The target is a recombinase from Spirochaetota, and the sequence used here may represent a single domain of it. The site approached by the binder, a 124-residue nanobody, is mostly helical, with a few loop residues.

Target sequence: MKICSVASMPSAREKALKAFQRLRRYQCSDGNGIVRCISCGVSIEAKRCDGGHYEGRSNRATELENDNVWGQCKRCNGPLGGNTIAYRNRLIARIGLDRVERVEHMALAYRGDESALQLLSEVDAHRVKTKRTNKEYEQLAKAYTVLANQLAKEKCID

Starting nanobody: QVQLVESGGGLVQAGGSLRLSCAASRRGGFFFGMAWFRQAPGKEREFVAKINLVLDIITYGDSVKGRFTISRDKGKNTVYLQMDSLKPEDTAVYYCAAHDPEYESTSSKSFAYWGQGTQVTVSS

This is the structural model for those sequences.
């Protein structure tokens, strides 16, 4: 008896996340394509690092937020479980407490925290309450890819 | 920080044309998408047209399709709305809007940045 494995195609959402994380790695890089890991500070080539999520990628309210995804080394993102305490500390130093708390409030509101929801702007509250369609994810994936390719060319990455 | 400035509004006879402009300024960046909305007195804000500035994908509201044309200057955060075959029901305050992340939505709640609006009045 032969059992055929069924290869799954990436969802529109997974395509958008992959493209977004690639774009974020390149946006986080300097003019030489070098990223400082948001958690530990080690220097990494942009093509060799991850686009690490501060609030986990399963949280759809924050999954594609610029302030939630930064260049991160594979050790911090993988074996160290995101290295979240160091991530938060260095993120506050980079973008300030208010922007970090905005991301945290969006994530909390998505999980049902009404107090966090009341702290959000109208646009952020709408983002939390609105599920993206497959068409929206497909358009985002294409746009993120275009922008990442432009940056890779400008910074001689890839 | 972020500023959107509409221009080109005014009074026009039915059947006439107007061209609206929106100049957007932003320190250190560009917008992912820009759009036009309109609001007549006593009515809900209505989507008019949107352009994705990365992919140049354009979407029109049903009531203006075929009569209005959205366009942009390459390399600039400036969009235009060419309004032809104007009707009295096109009378409204027209707003320019923008946002950083693009997603497929024509809801005004998806746009973080707004201009002050420009009045368009179409007389019969």
């Amino acid at each position: 008896m032969k059992i055929c494995s069924v290869a799954s195609m990436p969802s529109a959402r997974e395509k958008a996340l992959k493209a977004f994380q690639r774009l974020r790695r390149y946006q986080c890089s300097d003019g030489n394509g070098i990223v400082r890991c948001i958690s530990c500070g080690v220097s990494i080539e942009a093509k060799r690092c991850d686009g690490g999520h501060y609030e986990g990628r399963s949280n759809r309210a924050t999954e594609l937020e610029n302030d939630n995804v930064w260049g991160q080394c594979k050790r911090c993102n993988g074996p160290l479980g995101g290295n979240t305490i160091a991530y938060r500390n260095r993120l506050i130093a980079r973008i300030g407490l208010d922007r970090v708390e905005r991301v945290e409030h969006m994530a909390l509101a998505y999980r049902g925290d009404e107090s966090a929801l009341q702290l959000l702007s109208e646009v952020d509250a709408h983002r939390v309450k609105t599920k993206r369609t497959n068409k929206e994810y497909e358009q985002l994936a294409k746009a993120y890819t275009v922008l990442a390719n432009q940056l890779a060319k400008e910074k001689c990455i890839d | 920080q972020v500023q959107l400035v509409e221009s080109g509004g005014g009074l026009v006879q039915a059947g006439g044309s107007l061209r609206l402009s929106c100049a957007a300024s932003r320190r250190g960046g560009f917008f992912f998408g820009m759009a036009w909305f309109r609001q007549a007195p006593g009515k809900e804000r209505e989507f008019v047209a949107k352009i994705n500035l990365v992919l140049d994908i354009i979407t029109y509201g049903d009531s203006v399709k075929g009569r209005f044309t959205i366009s942009r200057d390459k390399g600039k955060n400036t969009v235009y709305l060419q309004m032809d075959s104007l009707k009295p029901e096109d009378t409204a305050v027209y707003y320019c809007a923008a946002h950083d992340p693009e997603y497929e939505s024509t809801s005004s709640k998806s746009f973080a940045y707004w201009g002050q609006g420009t009045q368009v009045t179409v007389s019969s």

All structures and binding outcomes described here were computed, and none came from an experiment.

In the starting model, Phe30 and Phe32 of CDR1 and Val54, Leu55 and Ile57 of CDR2 lay along a target helix, from Gln139 to Leu147. In CDR3, Lys109 and Ser110 met target His126, while Ala112 rested on target Val123. Each design was built from the best one so far, the incumbent, and compared with it.

## Design 1: E104K

E104K, compared with the starting nanobody, was predicted to reduce affinity greatly. Glu104 in CDR3 had only grazed target Glu136 and Gln139, yet with lysine the nanobody could not be placed reliably. Such light contacts did not explain the loss.

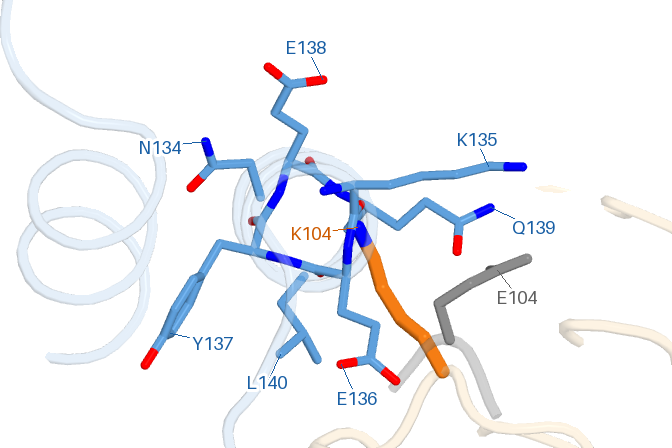
E104K laid onto the earlier pose, with the old side chain gray, the new one orange and target residues, including Glu136 and Gln139, blue. Only one of the repeated predictions is pictured each time, with dashes for its possible hydrogen bonds; only those that persist from model to model count as bonds in the text.

## Design 2: E102G

Scoring E102G suggested much better binding. Glu102 in CDR3 had no stable partner, whereas glycine made a backbone hydrogen bond to target Arg132. Target Arg127 gained a salt bridge with binder Asp100 and a backbone hydrogen bond with binder Ser110, although binder Ala112 left target Val123. Having no side chain, glycine probably let the loop settle where glutamate could not. This design became the incumbent.

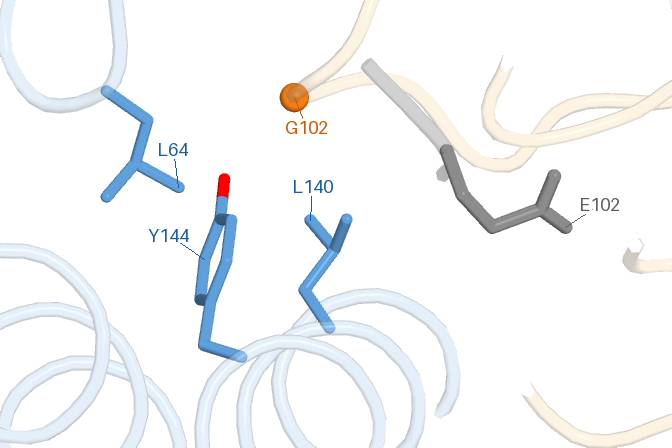
E102G, with the old binder laid onto the new pose, near target Leu64, Leu140 and Tyr144.

## Design 3: Y103Q

Y103Q sharply lowered the modelled affinity. Tyr103 in CDR3 had hydrogen-bonded to target Glu65 and pressed against both that residue and target Arg127. Glutamine found no lasting contact, and the pose shifted. The two new bonds to Arg127 disappeared, along with the packing of binder Glu104 on target Glu136, suggesting that tyrosine braced the loop.

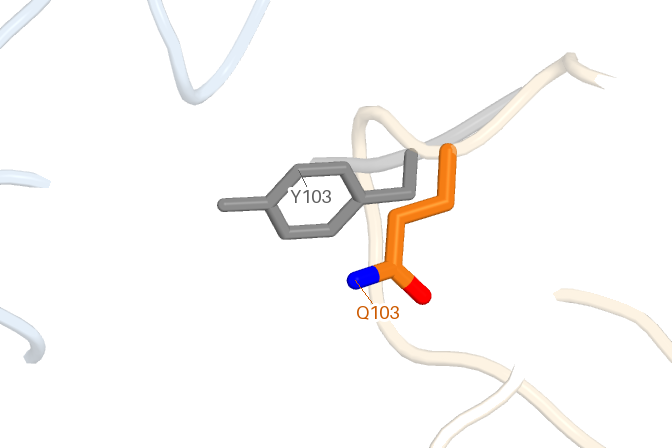
Y103Q, with the old binder laid onto the new pose and no target residue near enough to draw.

## Design 4: Y103H

Y103H was predicted to bind far more weakly than the incumbent. Histidine touched and hydrogen-bonded to target Asn66 instead of Glu65. In the shifted pose, binder Leu55 reached target Gln139, but binder Asp100 and Ser110 lost target Arg127. A polar ring was apparently insufficient without tyrosine's reach.

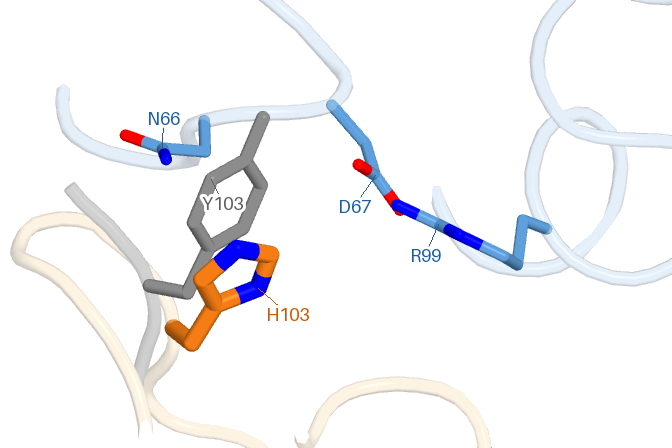
Y103H, with the old binder laid onto the new pose, near target Asn66, Asp67 and Arg99.

## Design 5: V54Y/E104H

Scoring V54Y/E104H suggested much poorer binding. Val54 in CDR2 had nestled among target Ala143, Val146 and Leu147, while binder Glu104 lay against target Glu136 and Leu140. The variant had no dependable pose. Tyrosine may have crowded valine's hydrophobic patch, but neither change was tested alone.

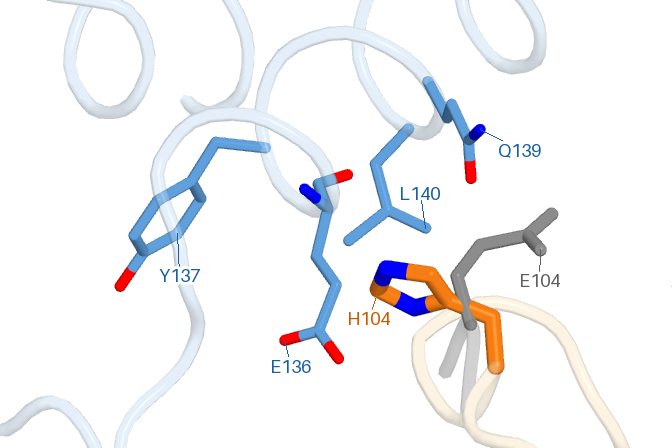
E104H beside target Glu136, Tyr137, Gln139 and Leu140.

## Design 6: L55M/E104N

Together, L55M/E104N lowered the computed affinity. In CDR2, methionine kept leucine's contacts with target Lys142 and Ala143. In CDR3, asparagine exchanged packing on target Glu136 and Leu140 for a hydrogen bond to Gln139. That may have been a poor trade, although methionine could also have contributed.

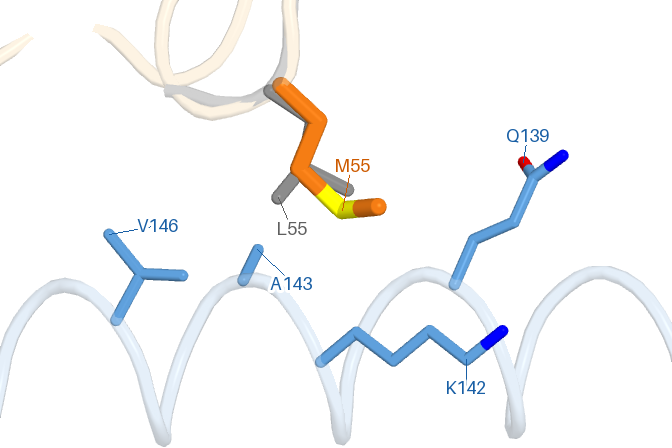
L55M beside target Gln139, Lys142, Ala143 and Val146.

## Design 7: L55R/P101Q

L55R/P101Q was predicted to reduce affinity substantially. Arginine gave up leucine's packing on target Lys142 and Ala143, leaning on Gln139 and bringing its positive charge near that of Lys142. In CDR3, Pro101 had only brushed target Asn66, whereas glutamine touched target Arg127 and hydrogen-bonded to Arg132.

The pose moved, however. Binder Tyr103 gained contact with target Arg132 but lost its bond to Glu65, and binder Asp100 and Gly102 lost their bonds to the target arginines. Charge repulsion, loop rearrangement or both could have been responsible.

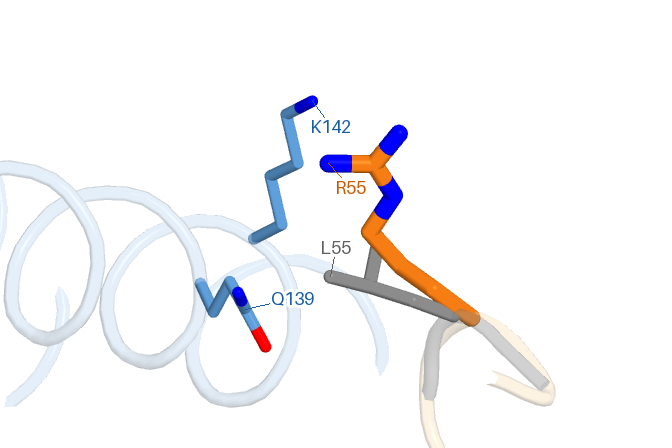
L55R, with the old binder laid onto the new pose, near target Gln139 and Lys142.

## Design 8: L55Y

Scoring L55Y suggested far poorer binding. Leucine had fitted against target Lys142 and Ala143, but tyrosine left the model without a convincing placement. Its rigid ring was plausibly too bulky to lie against the helix there.

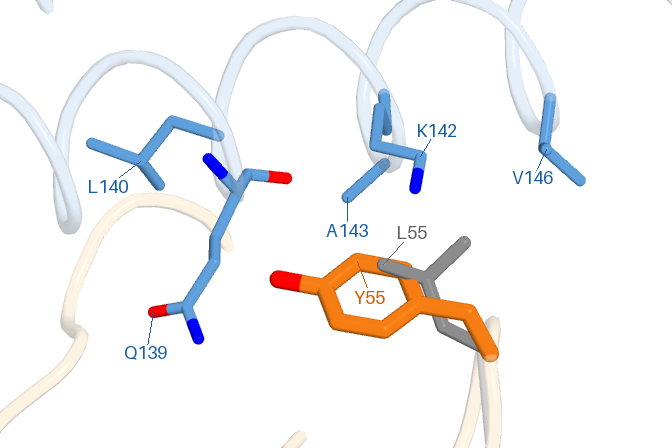
L55Y beside target Gln139, Lys142, Ala143 and Val146.

## Design 9: G102F

G102F caused a large drop in predicted affinity. Phenylalanine lost glycine's backbone bond to target Arg132 and merely skimmed Gln139 and Leu140. Binder Tyr103 switched its hydrogen bond from target Glu65 to Arg132, binder Glu104 left target Leu140 and bonded to Gln139, and the salt bridge from binder Asp100 broke. Like the original glutamate, a large side chain seemed to prevent the loop from settling.

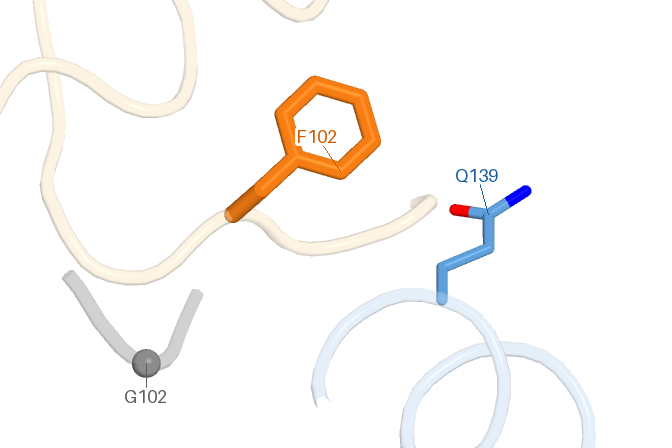
G102F, with the old binder laid onto the new pose, near target Gln139.

## Design 10: P101K/S107P

P101K/S107P, both in CDR3, was predicted to reduce affinity. Lys101 made backbone hydrogen bonds to target Gln27 and Asn66, where proline had barely reached Asn66. Pro107 lost serine's faint contact with target His126. The nanobody adopted a different pose, so the new bonds were not simple additions to the existing interface.

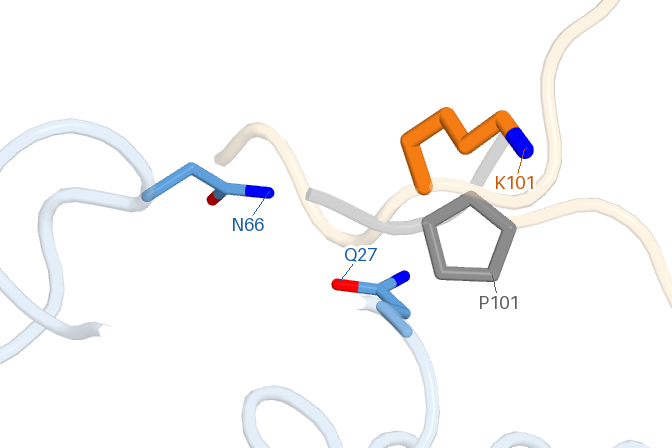
P101K, with the old binder laid onto the new pose, near target Gln27 and Asn66.

## Design 11: E104Y/F111P

Scoring E104Y/F111P suggested essentially unchanged binding. Tyrosine only grazed target Gln139, giving up glutamate's packing on Glu136 and Leu140. Further along CDR3, proline touched target Val123 as lightly as phenylalanine had. Binder Leu55 gained target Gln139, while binder Ser110 lost its bond to target Arg127. These effects may have balanced, and the incumbent stayed.

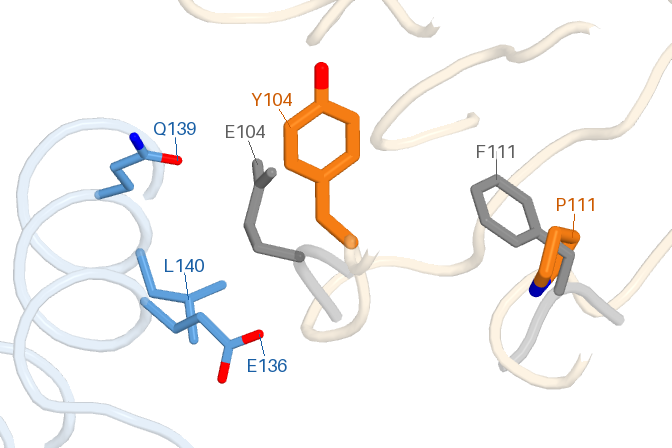
E104Y/F111P with target Glu136, Gln139 and Leu140.

## Design 12: S110T

S110T left the modelled affinity about the same and was not kept. Threonine preserved the hydrogen bond to target Arg127. Because that bond came from the backbone, an extra methyl group presumably mattered little.

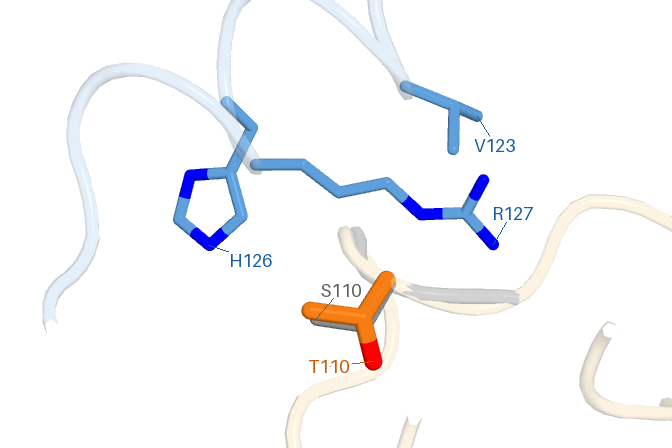
S110T beside target Val123, His126 and Arg127.

## Design 13: S110Y

S110Y, compared with the incumbent, was predicted to reduce affinity. Tyrosine retained the backbone bond to target Arg127 and added packing against His126, Arg127 and Thr130. Binder Gly102 also gained a backbone bond to target Tyr144. These gains left the decline unexplained, a reminder that more contact need not mean a better design.

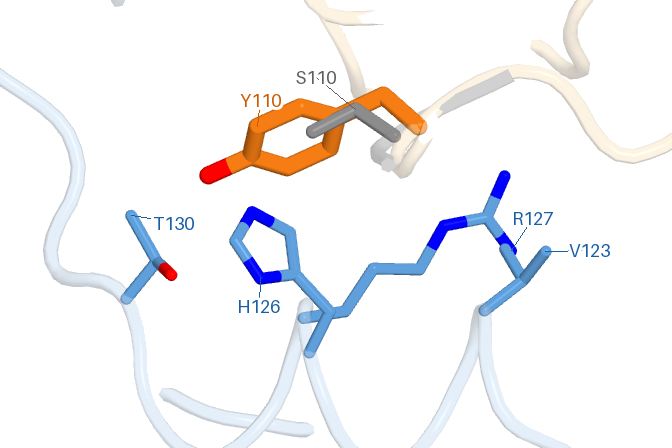
S110Y beside target Val123, His126, Arg127 and Thr130.

## Design 14: K109R

Scoring K109R suggested little difference in binding. Arginine lay against target His126 as lysine had, and added a hydrogen bond to it. Either long, positive side chain seemed adequate at this CDR3 position, and lysine was retained.

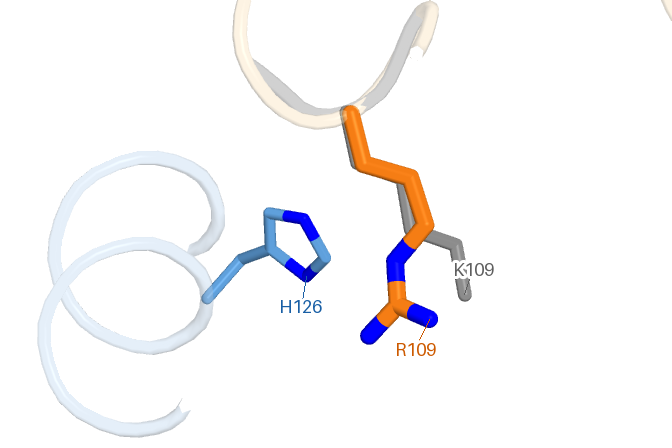
K109R beside target His126.

## Design 15: G102E/E104T

G102E/E104T greatly lowered the expected affinity. The restored glutamate lost the backbone bond to target Arg132 and scarcely reached Leu140. Threonine hydrogen-bonded to target Glu136 in place of the earlier packing. Binder Leu55 gained target Gln139, but binder Asp100, Tyr103 and Ser110 all lost their polar links. This resembled a reversal of design 2, pointing to the loss of glycine as the likely cause.

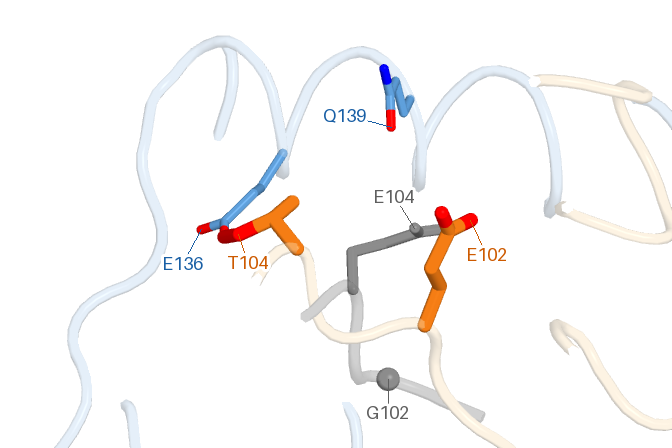
G102E/E104T, with the old binder laid onto the new pose, near target Glu136 and Gln139.

## Design 16: L55F

L55F was predicted to weaken binding severely. Where leucine had rested on target Lys142 and Ala143, phenylalanine yielded no reliable pose. Since it lacks tyrosine's hydroxyl, the problem shared with design 8 was probably the ring's size or shape.

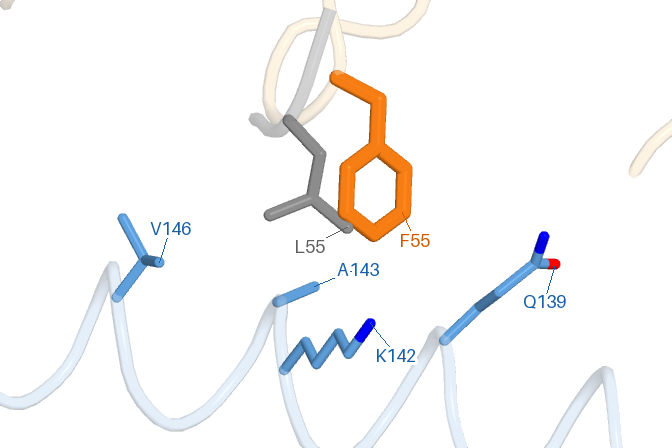
L55F beside target Gln139, Lys142, Ala143 and Val146.

## Design 17: I57T/E104T

Scoring I57T/E104T suggested better binding. In CDR2, Thr57 gave up isoleucine's contact with target Gln139, which binder Leu55 picked up. In CDR3, Thr104 stayed against target Leu140 but no longer packed on Glu136. Removing a negative charge beside that target glutamate may have helped, although the two changes were not separated. Both were carried into the new incumbent.

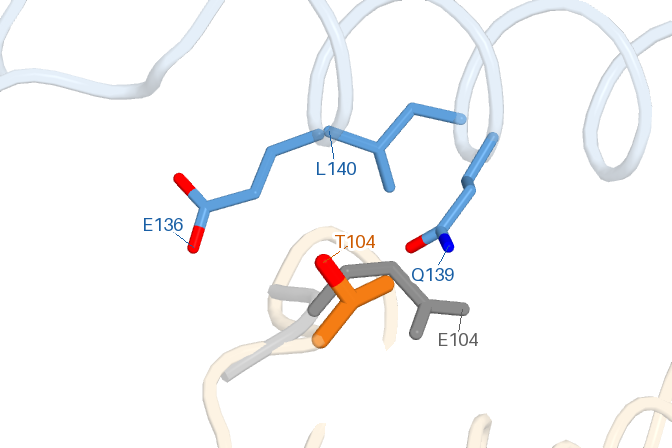
E104T beside target Glu136, Gln139 and Leu140.

## The resulting nanobody

The best design overall was design 17, carrying I57T/E102G/E104T. It was predicted to bind far better than the starting nanobody, with a confidently modelled interface.

Final sequence: QVQLVESGGGLVQAGGSLRLSCAASRRGGFFFGMAWFRQAPGKEREFVAKINLVLDTITYGDSVKGRFTISRDKGKNTVYLQMDSLKPEDTAVYYCAAHDPGYTSTSSKSFAYWGQGTQVTVSS

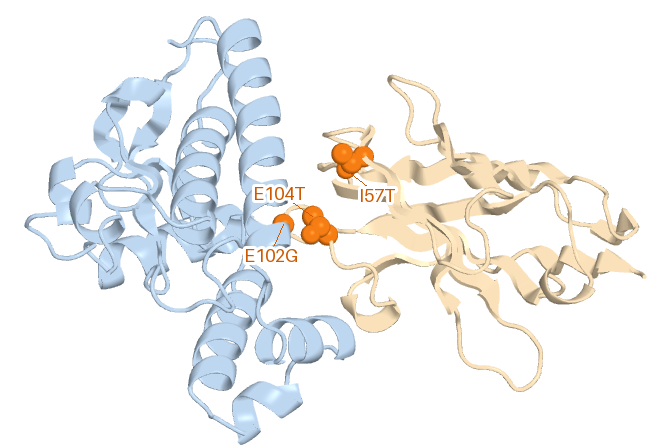
The whole final complex, with the target pale blue, the binder pale orange and the side chains that differ from the start as orange spheres.

## What the predictions favor

Along the target helix from Gln139 to Leu147, the predictions favor hydrophobic packing by binder Phe30, Phe32, Val54 and Leu55, although the two phenylalanines were never varied. Leucine suited position 55 best. Aromatic replacements fared very poorly there, and paired changes that included Arg55, Met55 or Tyr54 also lost ground.

In CDR3, they favor glycine at 102, with its backbone bonded to target Arg132, and tyrosine at 103, bridging target Glu65 and Arg127. This arrangement came with a salt bridge from binder Asp100 to target Arg127. Large side chains at 102 and shorter polar ones at 103 are best avoided.

Threonine at binder position 104, resting on target Leu140, was favored alongside Thr57 and Gly102, whereas lysine there was strongly disfavored in the starting nanobody. Binder position 109 accepted lysine or arginine against target His126, and 110 accepted serine or threonine but did worse with tyrosine. Above all, the predictions favor preserving the arrangement of binder Asp100, Gly102 and Tyr103 over adding contacts that disturb it.